# Minibinder variants against a CobQ/CobB/MinD/ParA domain protein

A phenylalanine stands on one helix of the target, in a patch of leucines and small residues bordered by arginines. This largely helical site belongs to a CobQ/CobB/MinD/ParA nucleotide binding domain-containing protein from Gammaproteobacteria, and an 80-residue minibinder meets it with its third and fourth helices.

Target sequence: MDTPEQSNKQRSSAEPMVSIQVLNACRILVINGKGGAGKTTVSTNLAAWLAHRGERTVLVDADPQASSHYWVTHRDPVLPSIYSVKIETNSRTTRSFQWRAPKPTRWLITDAPPGLTGPALDDLVQDHDLIVVPVQPSDIDIRASARFIGELLLTQNMRRKRRPIAVVANRVKQQTNAWERLQKFLLSLNIPFPATLRDTQNYVRAYSEGRGIVDYPFQSHARDRQDWEILIRWLDAQNSTHEWLKDESPSNTITNAS

Starting binder sequence: MSLEEYEEAGELSEEQVEEIKKEFIEALAKAKNHEEIIALARKYEKVLTKDDDLLDLYLMVFEFLYNQGDLEAFKEELSS

A model of the two together, with the target as the first chain:
């Protein structure tokens, strides 16, 4: 006797919403304790890239400024869609159940607020699989970012199980003393530095149009696309070795290797 | 000078940097396990990230913690 085959409805607006804690998806935290580090630029461009690949992508905006949520609401509907959620993260309650996304989500990207430390930072680490840290170019900002990375590594959840970290640099000169020291440290911990964002109006324009770099013709943005491709390859490598898809009929390419 | 006074100060002099290095290294030498080293890193983090040479020392602690280094070898390296 055959079990009834479920004929799923095809419209995405009918998809069940579930807590992010039970999603069968890769959860990426974009964070730096310092404001203005480029978190929104990284979050929106990652989301655009993954959506451009046809992969169900959610952008969680946890920053009070709501810049990435606003970006999604202004995105041209002819572009690959991104579902966005605006939330408050200054609460330390079980309100993480209020973070909801469509059940078939493959990627969840959190644009974190600045200034998180201690238990609030630890709570975000608990809820995510991968961490991306944007770093601003000045020596003062680089040292502040180094302190933030140290604080991140000391959280209980990072000490219990280290999440992979990638660093995205914003036009950092390689000759600066602070940057050279941070790069040696990142290398010693196998923390990759796959992308450097150029100082270009391309990012300002893209933001205002609800676009990521990937949403422009290849020829006009080839240089910037190259840096994002490196970061995306890193994300794919981490995702292929992660066990987070156990309860959904996941691809057999997922392994336990780190 | 107390750690709070160093934290509130502006740019550190070479003498202050060397005194902070000596103090931190001596404290690390007395640490008995990784948890005590973590506690010291948290205690000194604001001061150690004010200067490029102190930053090196701060980052070396994390290299040790996350590369599964031998504690006694780490202490010997610091005392040289």
């Amino acid at each position: 006797m055959d079990t009834p085959e479920q004929s799923n409805k095809q419209r995405s607006s009918a998809e069940p919403m579930v807590s992010i804690q039970v999603l069968n998806a890769c959860r990426i935290l974009v964070i730096n304790g310092k404001g203005g580090a480029g978190k929104t630029t990284v979050s929106t461009n990652l989301a655009a890239w993954l959506a451009h690949r046809g992969e169900r992508t959610v952008l969680v905006d946890a920053d009070p400024q709501a810049s990435s949520h606003y970006w999604v609401t202004h995105r041209d509907p002819v572009l690959p869609s991104i579902y966005s959620v605006k939330i408050e993260t200054n609460s330390r309650t079980t309100r993480s159940f209020q973070w909801r996304a469509p059940k078939p989500t493959r990627w969840l990207i959190t644009d974190a607020p600045p200034g998180l430390t201690g238990p609030a930072l630890d709570d975000l680490v608990q809820d995510h699989d991968l961490i991306v840290v944007p770093v601003q170019p000045s020596d003062i900002d680089i040292r502040a970012s180094a302190r933030f990375i140290g604080e991140l590594l000391l959280t209980q959840n990072m000490r219990r199980k280290r999440r992979p970290i990638a660093v995205v640099a914003n036009r950092v000169k390689q000759q600066t003393n602070a940057w050279e020291r941070l790069q040696k440290f990142l290398l010693s911990l196998n923390i990759p530095f796959p992308a450097t964002l150029r100082d270009t109006q391309n990012y300002v324009r893209a933001y205002s149009e609800g676009r990521g770099i990937v949403d422009y013709p290849f020829q006009s943005h080839a240089r910037d696309r190259q840096d994002w491709e490196i970061l995306i390859r890193w994300l794919d490598a981490q995702n292929s070795t992660h066990e987070w898809l156990k309860d959904e009929s996941p691809s057999n390419t997922i392994t336990n290797a780190s | 000078m107390s750690l709070e006074e160093y934290e509130e100060a502006g740019e550190l002099s070479e003498e202050q940097v060397e005194e902070i290095k000596k103090e931190f290294i001596e404290a690390l030498a007395k640490a008995k396990n990784h948890e005590e080293i973590i506690a010291l890193a948290r205690k000194y983090e604001k001061v150690l990230t004010k200067d490029d040479d102190l930053l090196d020392l701060y980052l070396m602690v994390f290299e040790f913690l996350y590369n599964q280094g031998d504690l006694e070898a780490f202490k010997e390296e610091l005392s040289s």

All structures and outcomes here come from computation, and none is measured. Each step is compared with the reference, the best design up to that point, beginning with the starting binder. Replacements are always in the binder, and every residue numbered above 80 is the target's.

## 1. E45A

E45, on binder helix 3, rests against target R147, close to the like charge of E151. Its replacement by alanine is strongly disfavored by the calculation, and the variant has no reliable placement on the target. Alanine removes a possible repulsion, but a polar group beside R147 may matter more.

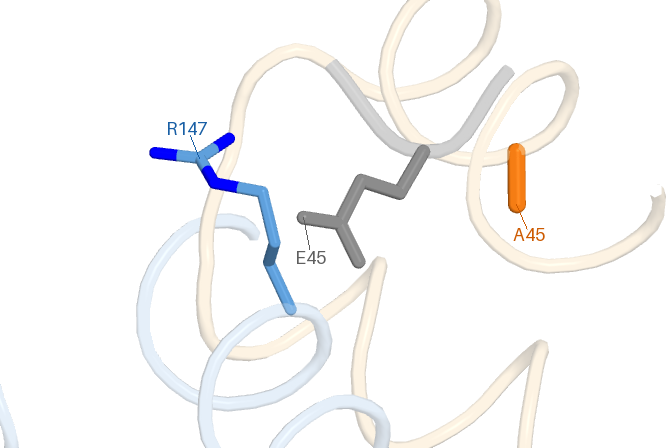
E45A laid onto the reference pose, with the old side chain gray, the new one orange and target R147 blue. These views use one predicted model apiece and draw its polar contacts as dashes; only those that persist from model to model count as bonds in the text.

## 2. D52V

D52, on helix 4, lies near target D139, forms a salt bridge with R143 and touches R181, with which it shares a backbone hydrogen bond. Valine here is far inferior by the score. No dependable complex emerges, plausibly because a branched hydrocarbon cannot offset the charge of the arginines.

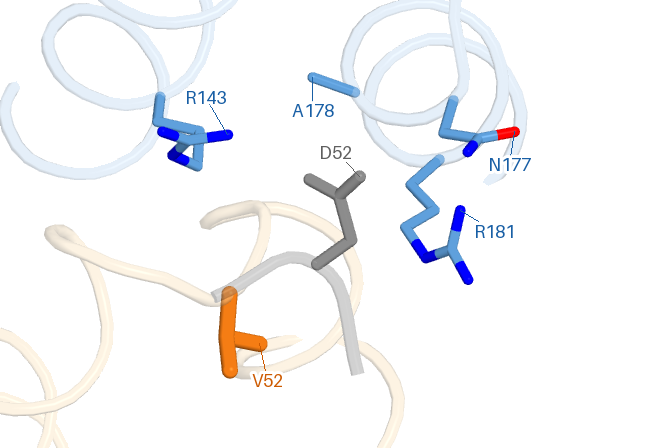
D52V laid onto the reference pose, with target R143, N177, A178 and R181.

## 3. D52Y

The same aspartate between R143 and R181 becomes tyrosine. The calculation strongly disfavors this replacement and leaves the binder's position uncertain. A ring can stack against arginine and a hydroxyl can form hydrogen bonds, but neither seems to substitute for a compact carboxylate.

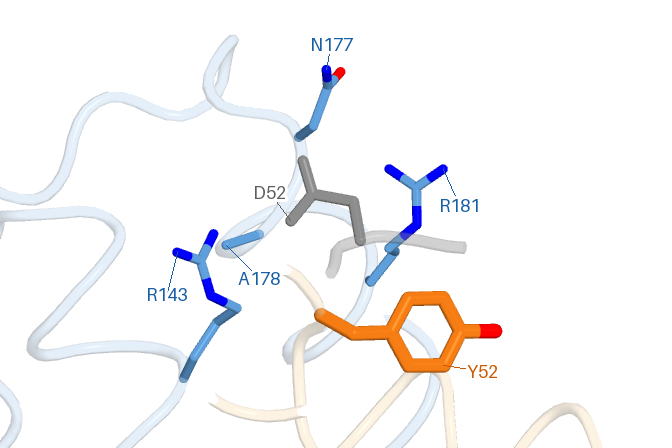
D52Y superimposed on the reference pose, beside target R143, N177, A178 and R181.

## 4. Y58Q

Glutamine replaces Y58, a helix 4 residue that leans on target R147. The variant is inferior by the score. Q58 forms a hydrogen bond with R143 and the binder shifts, bringing L71 to L154, F74 to G150 and K21 near the like charge of R181. Helix 3 loses the E35 salt bridge to R159, the I38 contact with L154 and the R42 hydrogen bond to the L154 backbone. The ring may help hold the original alignment.

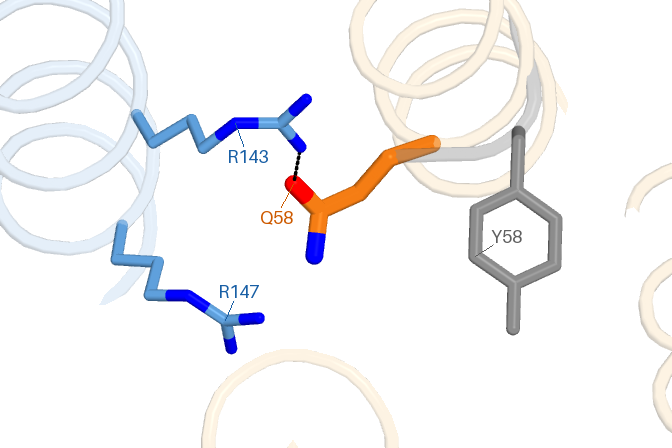
Y58Q with target R143 and R147, the old binder laid onto the new pose.

## 5. R42V and L59E

R42 on helix 3 touches target L154, bonds to its backbone and sits near R159, while L59 on helix 4 contacts F185. Changing them to valine and glutamate, respectively, is heavily disfavored by the calculation. The complex cannot be modelled with confidence. Either the lost hydrogen bond donor or a charge against the nonpolar F185 could be responsible.

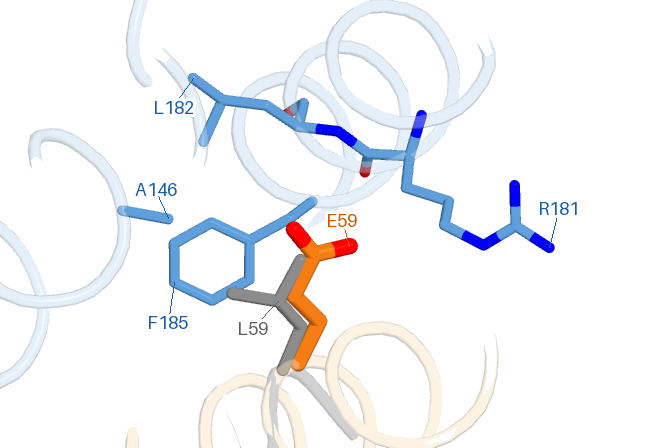
L59E laid onto the reference pose, with target A146, R181, L182 and F185.

## 6. D56W

D56 on helix 4 lies along target R181 and pairs with its charge. With tryptophan in its place, the design is inferior by the score. W56 touches R181 and L182, but the salt bridge goes, as do the T49 backbone bond to R143 and the L55 contact with R181. The added nonpolar surface apparently fails to repay these losses.

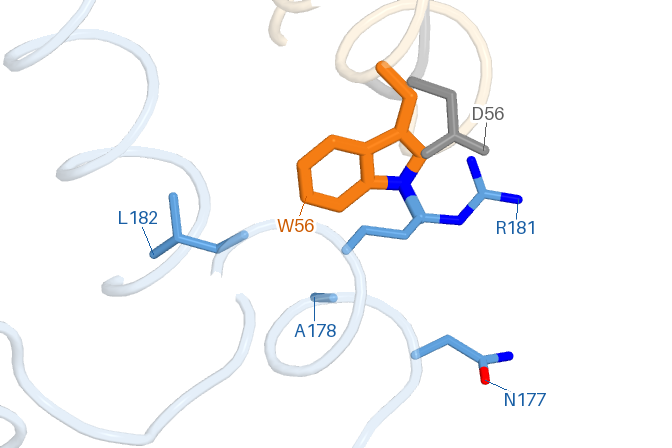
D56W with target N177, A178, R181 and L182.

## 7. D51H

Histidine replaces D51, a binder loop residue that only grazes target R143. The calculation favors the variant, which becomes the reference. H51 is just as marginal a neighbor of R143, while L55 gains a contact with A178. Removing an acid next to D52 and D53 might adjust how helix 4 sits, but the contacts at position 51 do not explain the gain.

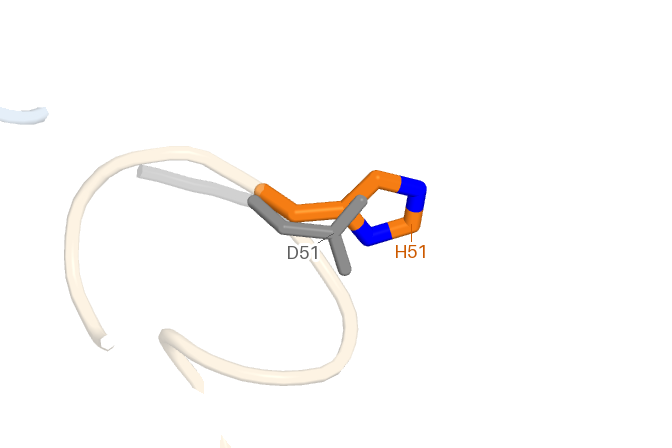
D51H, with no target residue close enough to be drawn.

## 8. D52Q

In the new reference, D52 keeps its salt bridge to R143 and backbone bond to R181, and touches N177, A178 and R181. Glutamine at this position is inferior by the score, by a wide margin. Q52 retains only contact with R181, while L55 leaves R181 and E63 leaves F185. With valine, tyrosine and a polar amide all faring poorly, the position probably needs the charge of aspartate, and perhaps its short reach.

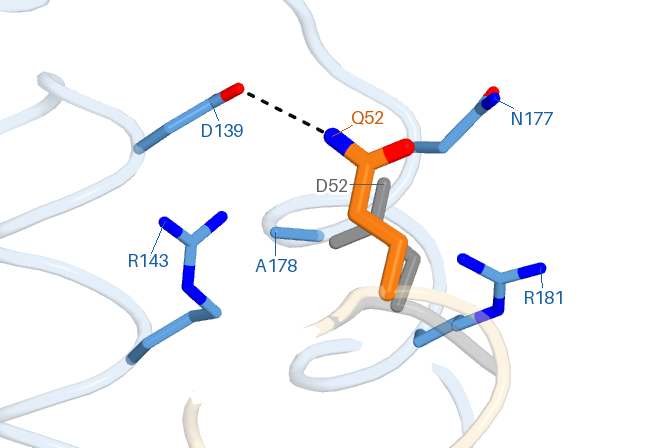
D52Q with target D139, R143, N177, A178 and R181.

## 9. Y58R

Y58 now lies against target R147 and G150 and forms a hydrogen bond with the R147 backbone. Arginine in its place is strongly disfavored by the calculation, which finds no trustworthy pose. As with glutamine, the ring is gone, and a positive charge near R147 probably adds repulsion.

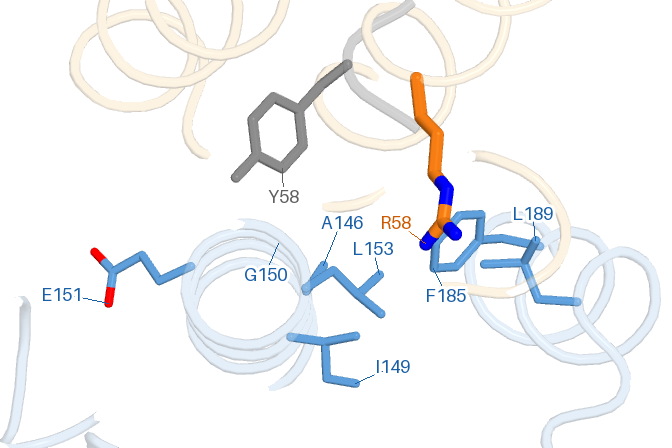
Y58R laid onto the reference pose, with target A146, I149, G150, E151, L153, F185 and L189.

## 10. L59F

L59, whose partner on the target is F185, becomes phenylalanine. This design is far superior by the score and is carried forward as the reference, with H51 retained. F59 reaches A146, R181 and L182 as well as F185, although D53 loses its salt bridge to R181. The larger ring likely fills a nonpolar hollow between target helices that leucine only partly occupies.

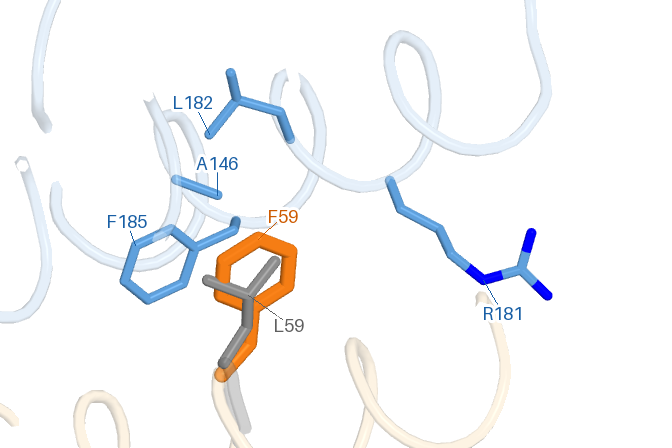
L59F with target A146, R181, L182 and F185.

## 11. E45S

Serine replaces E45, which now touches both R147 and the similarly charged E151. The two designs are about level by the score, so the reference keeps glutamate. S45 still meets R147 but clears E151, and R42 is no longer close to R159. The charge at position 45 seems dispensable here, and the hydroxyl may supply a polarity that alanine lacks, though alanine is tested in a different background.

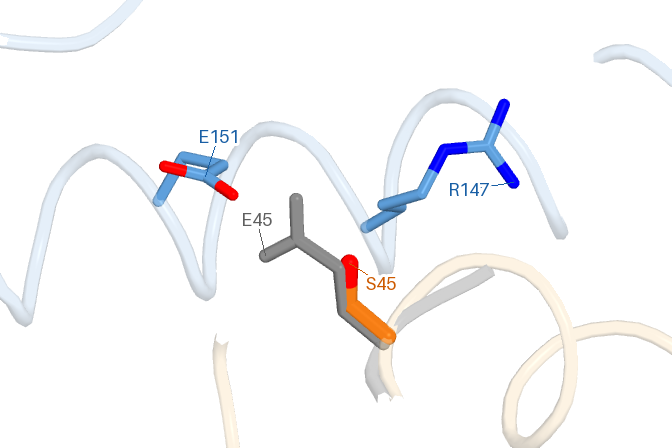
E45S with target R147 and E151.

## 12. H51E

H51, at the fringe of target R143, becomes glutamate. The calculation disfavors this strongly and yields no convincing arrangement of the two chains. Both acids tried here rank below histidine, which suggests that negative charge suits this loop poorly despite the nearby arginine. Direct contacts offer no explanation.

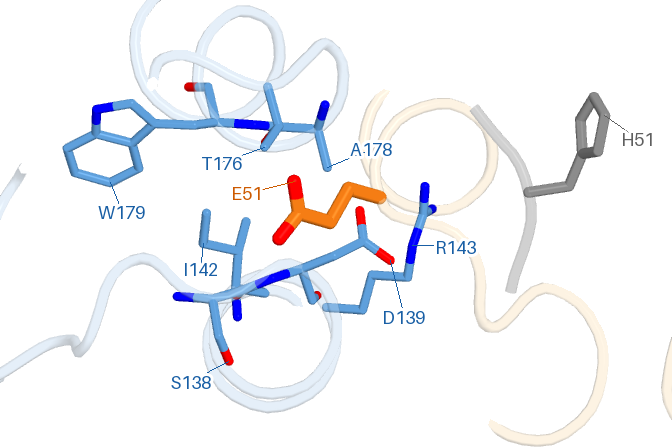
H51E laid onto the reference pose, with target S138, D139, I142, R143, T176, A178 and W179.

## 13. E45V

E45, still against R147 and E151, is changed to valine. The result is inferior by the score. V45 touches R147, but Y58 moves from R147 and G150 toward A146, bonding to its backbone, and E63 loses F185. Together with alanine and serine, this points to a preference for a polar side chain at position 45.

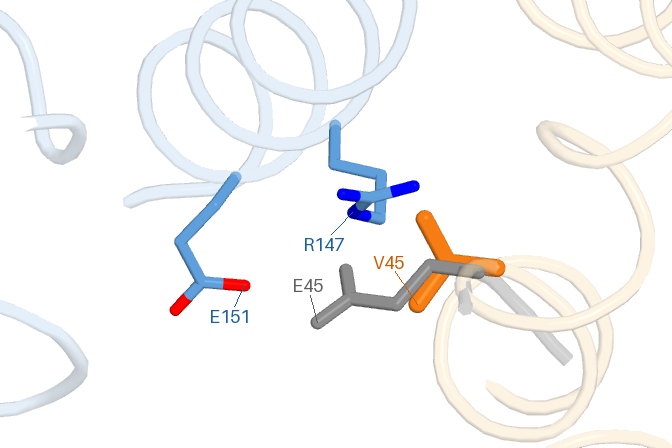
E45V with target R147 and E151.

## 14. I38W and D56L

Tryptophan replaces I38, which sits on helix 3 against target L154 and R159, and leucine replaces D56, a salt bridge partner of R181. The pair is strongly disfavored by the calculation. W38 keeps the same neighbors, while L56 trades R181 for F185. R42 no longer rests on L154, and E45 moves there from R147 and E151. Bulk that displaces helix 3 and the lost salt bridge are both plausible causes, and this step cannot separate them.

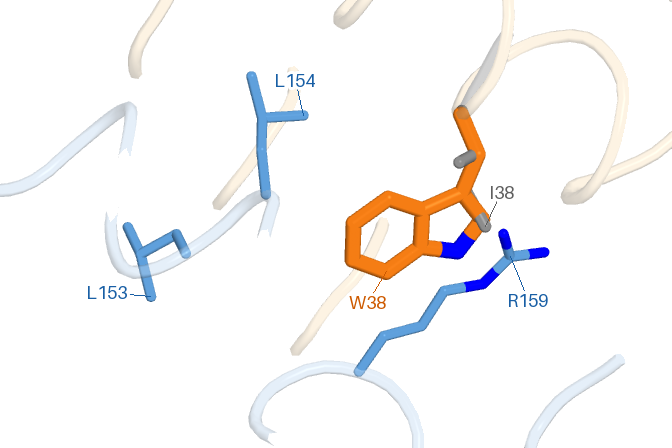
I38W with target L153, L154 and R159, the old binder laid onto the new pose.

## 15. L55E and F62L

On helix 4, L55 contacts target A178 and R181, and F62 covers G150, L153, L154 and F185. With glutamate at 55 and leucine at 62, the design is inferior by the score. E55 forms salt bridges with R143 and R181, while D56 no longer lies along R181. L62 keeps the ring's partners except L153, and L65 reaches L154. The new acid may compete with D52 and D56 for the arginines while giving up nonpolar contact, but neither replacement is tested alone.

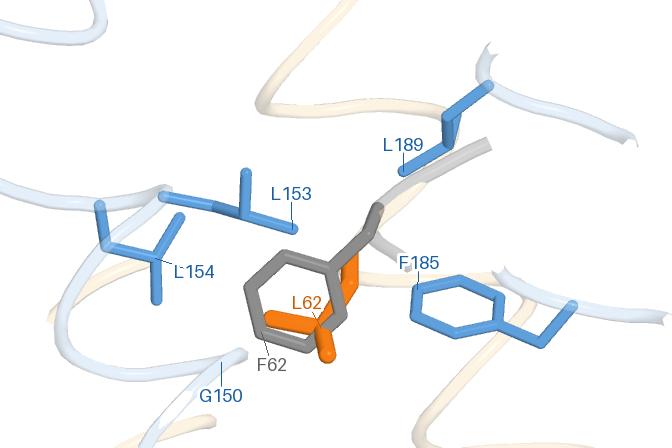
F62L with target G150, L153, L154, F185 and L189.

## 16. N67Y

N67 on helix 4 forms a hydrogen bond with the backbone of target S188. The calculation disfavors tyrosine here. Y67 keeps that bond and, along with E63 and Y66, gains contact with L189, but Y58 loses its packing with R147 and E45 with E151. Closer contact at this end of the helix may come at the expense of the fit elsewhere.

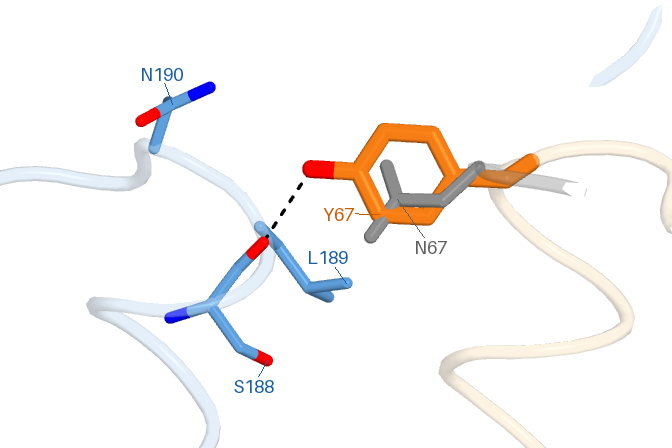
N67Y with target S188, L189 and N190.

## 17. E45S and F62L

This step combines serine for E45, beside R147 and E151, with leucine for F62, over G150, L153, L154 and F185. The combination is superior by the score and becomes the reference. S45 forms a hydrogen bond with R147, and L62 releases only L153. L65 meets L154, and E63 and Y66 meet L189. In exchange, T49 loses its hydrogen bond to R147, and R42 and Y58 lose their packing with L154 and R147, respectively.

Because E45S alone makes little difference in the same background, the gain appears to depend on F62L, at least alongside serine. The smaller side chain may let the later turns of helix 4 settle closer to the target.

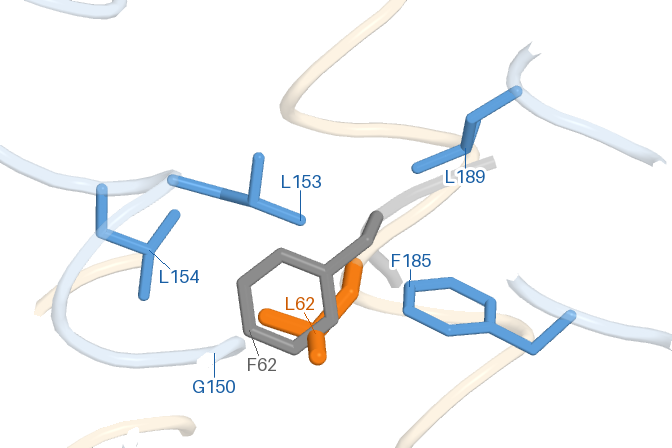
F62L beside target G150, L153, L154, F185 and L189.

## 18. T49Q and L62F

Glutamine replaces T49 of helix 3, which touches R147 and has a backbone hydrogen bond with R143, while L62, against G150, L154 and F185, returns to phenylalanine. The variant is disfavored by the calculation. Q49 touches both arginines without the backbone bond, and F62 regains L153. D53 pairs with R181 again, but S45 loses its bond to R147, and L55 moves from A178 and R181 to A146. This fits a preference for leucine at 62, though T49Q may also contribute.

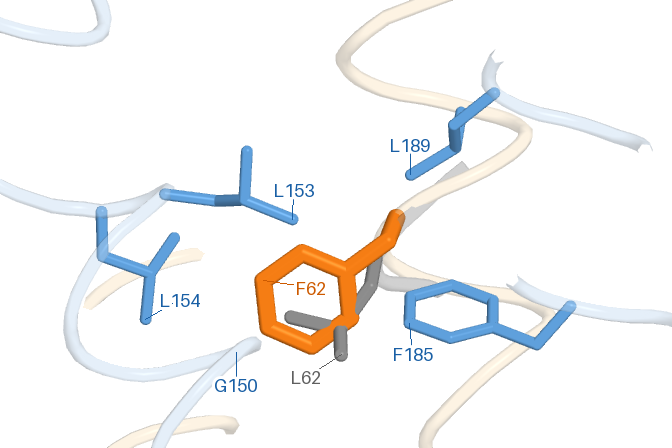
L62F with target G150, L153, L154, F185 and L189.

## The resulting design

The best design overall is that of step 17. It carries E45S, D51H, L59F and F62L, is far superior to the starting binder by the score, and has a confidently predicted interface.

Final binder sequence: MSLEEYEEAGELSEEQVEEIKKEFIEALAKAKNHEEIIALARKYSKVLTKHDDLLDLYFMVLEFLYNQGDLEAFKEELSS

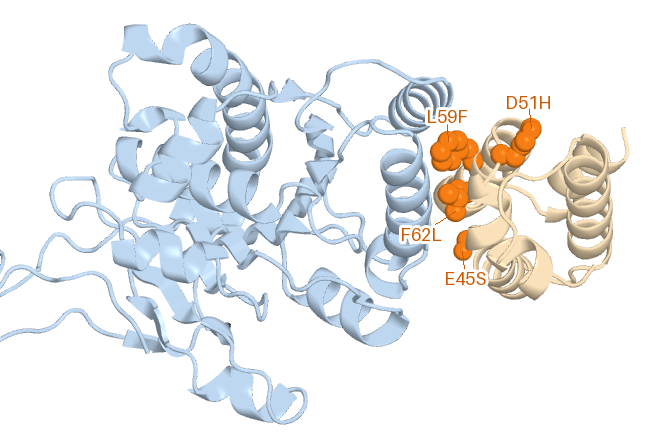
The whole final complex, with the target pale blue, the binder pale orange and side chains that differ from the start as orange spheres.

## What this target wants from a binder

The predictions favor a nonpolar center on helix 4. Position 59 does best with an aromatic ring reaching target A146, R181, L182 and F185, and position 62, in the company of S45, with leucine over G150, L154 and F185. L55 extends this surface toward A178 and R181, L65 toward L154, and Y66 toward L153, R162 and L189.

Around that center, the predictions favor well-placed polar partners for the target's arginines: aspartate at 52 for R143 and R181, aspartate at 56 for R181, and a polar residue such as serine at 45 for R147. On helix 3, the best design also keeps E35 paired with R159, I38 against L154 and R159, R42 bonded to the L154 backbone, and T49 beside R143 and R147. Histidine is preferred at 51, and tyrosine outranks both alternatives tried at 58.

The calculation argues against neutral replacements for D52, acids at 51, alanine or valine at 45, glutamine or arginine at 58, tryptophan at 56 and tyrosine at 67. Acids at 55 or 59 and extra bulk at 38 are also suspect, though they are tried only in pairs with other replacements.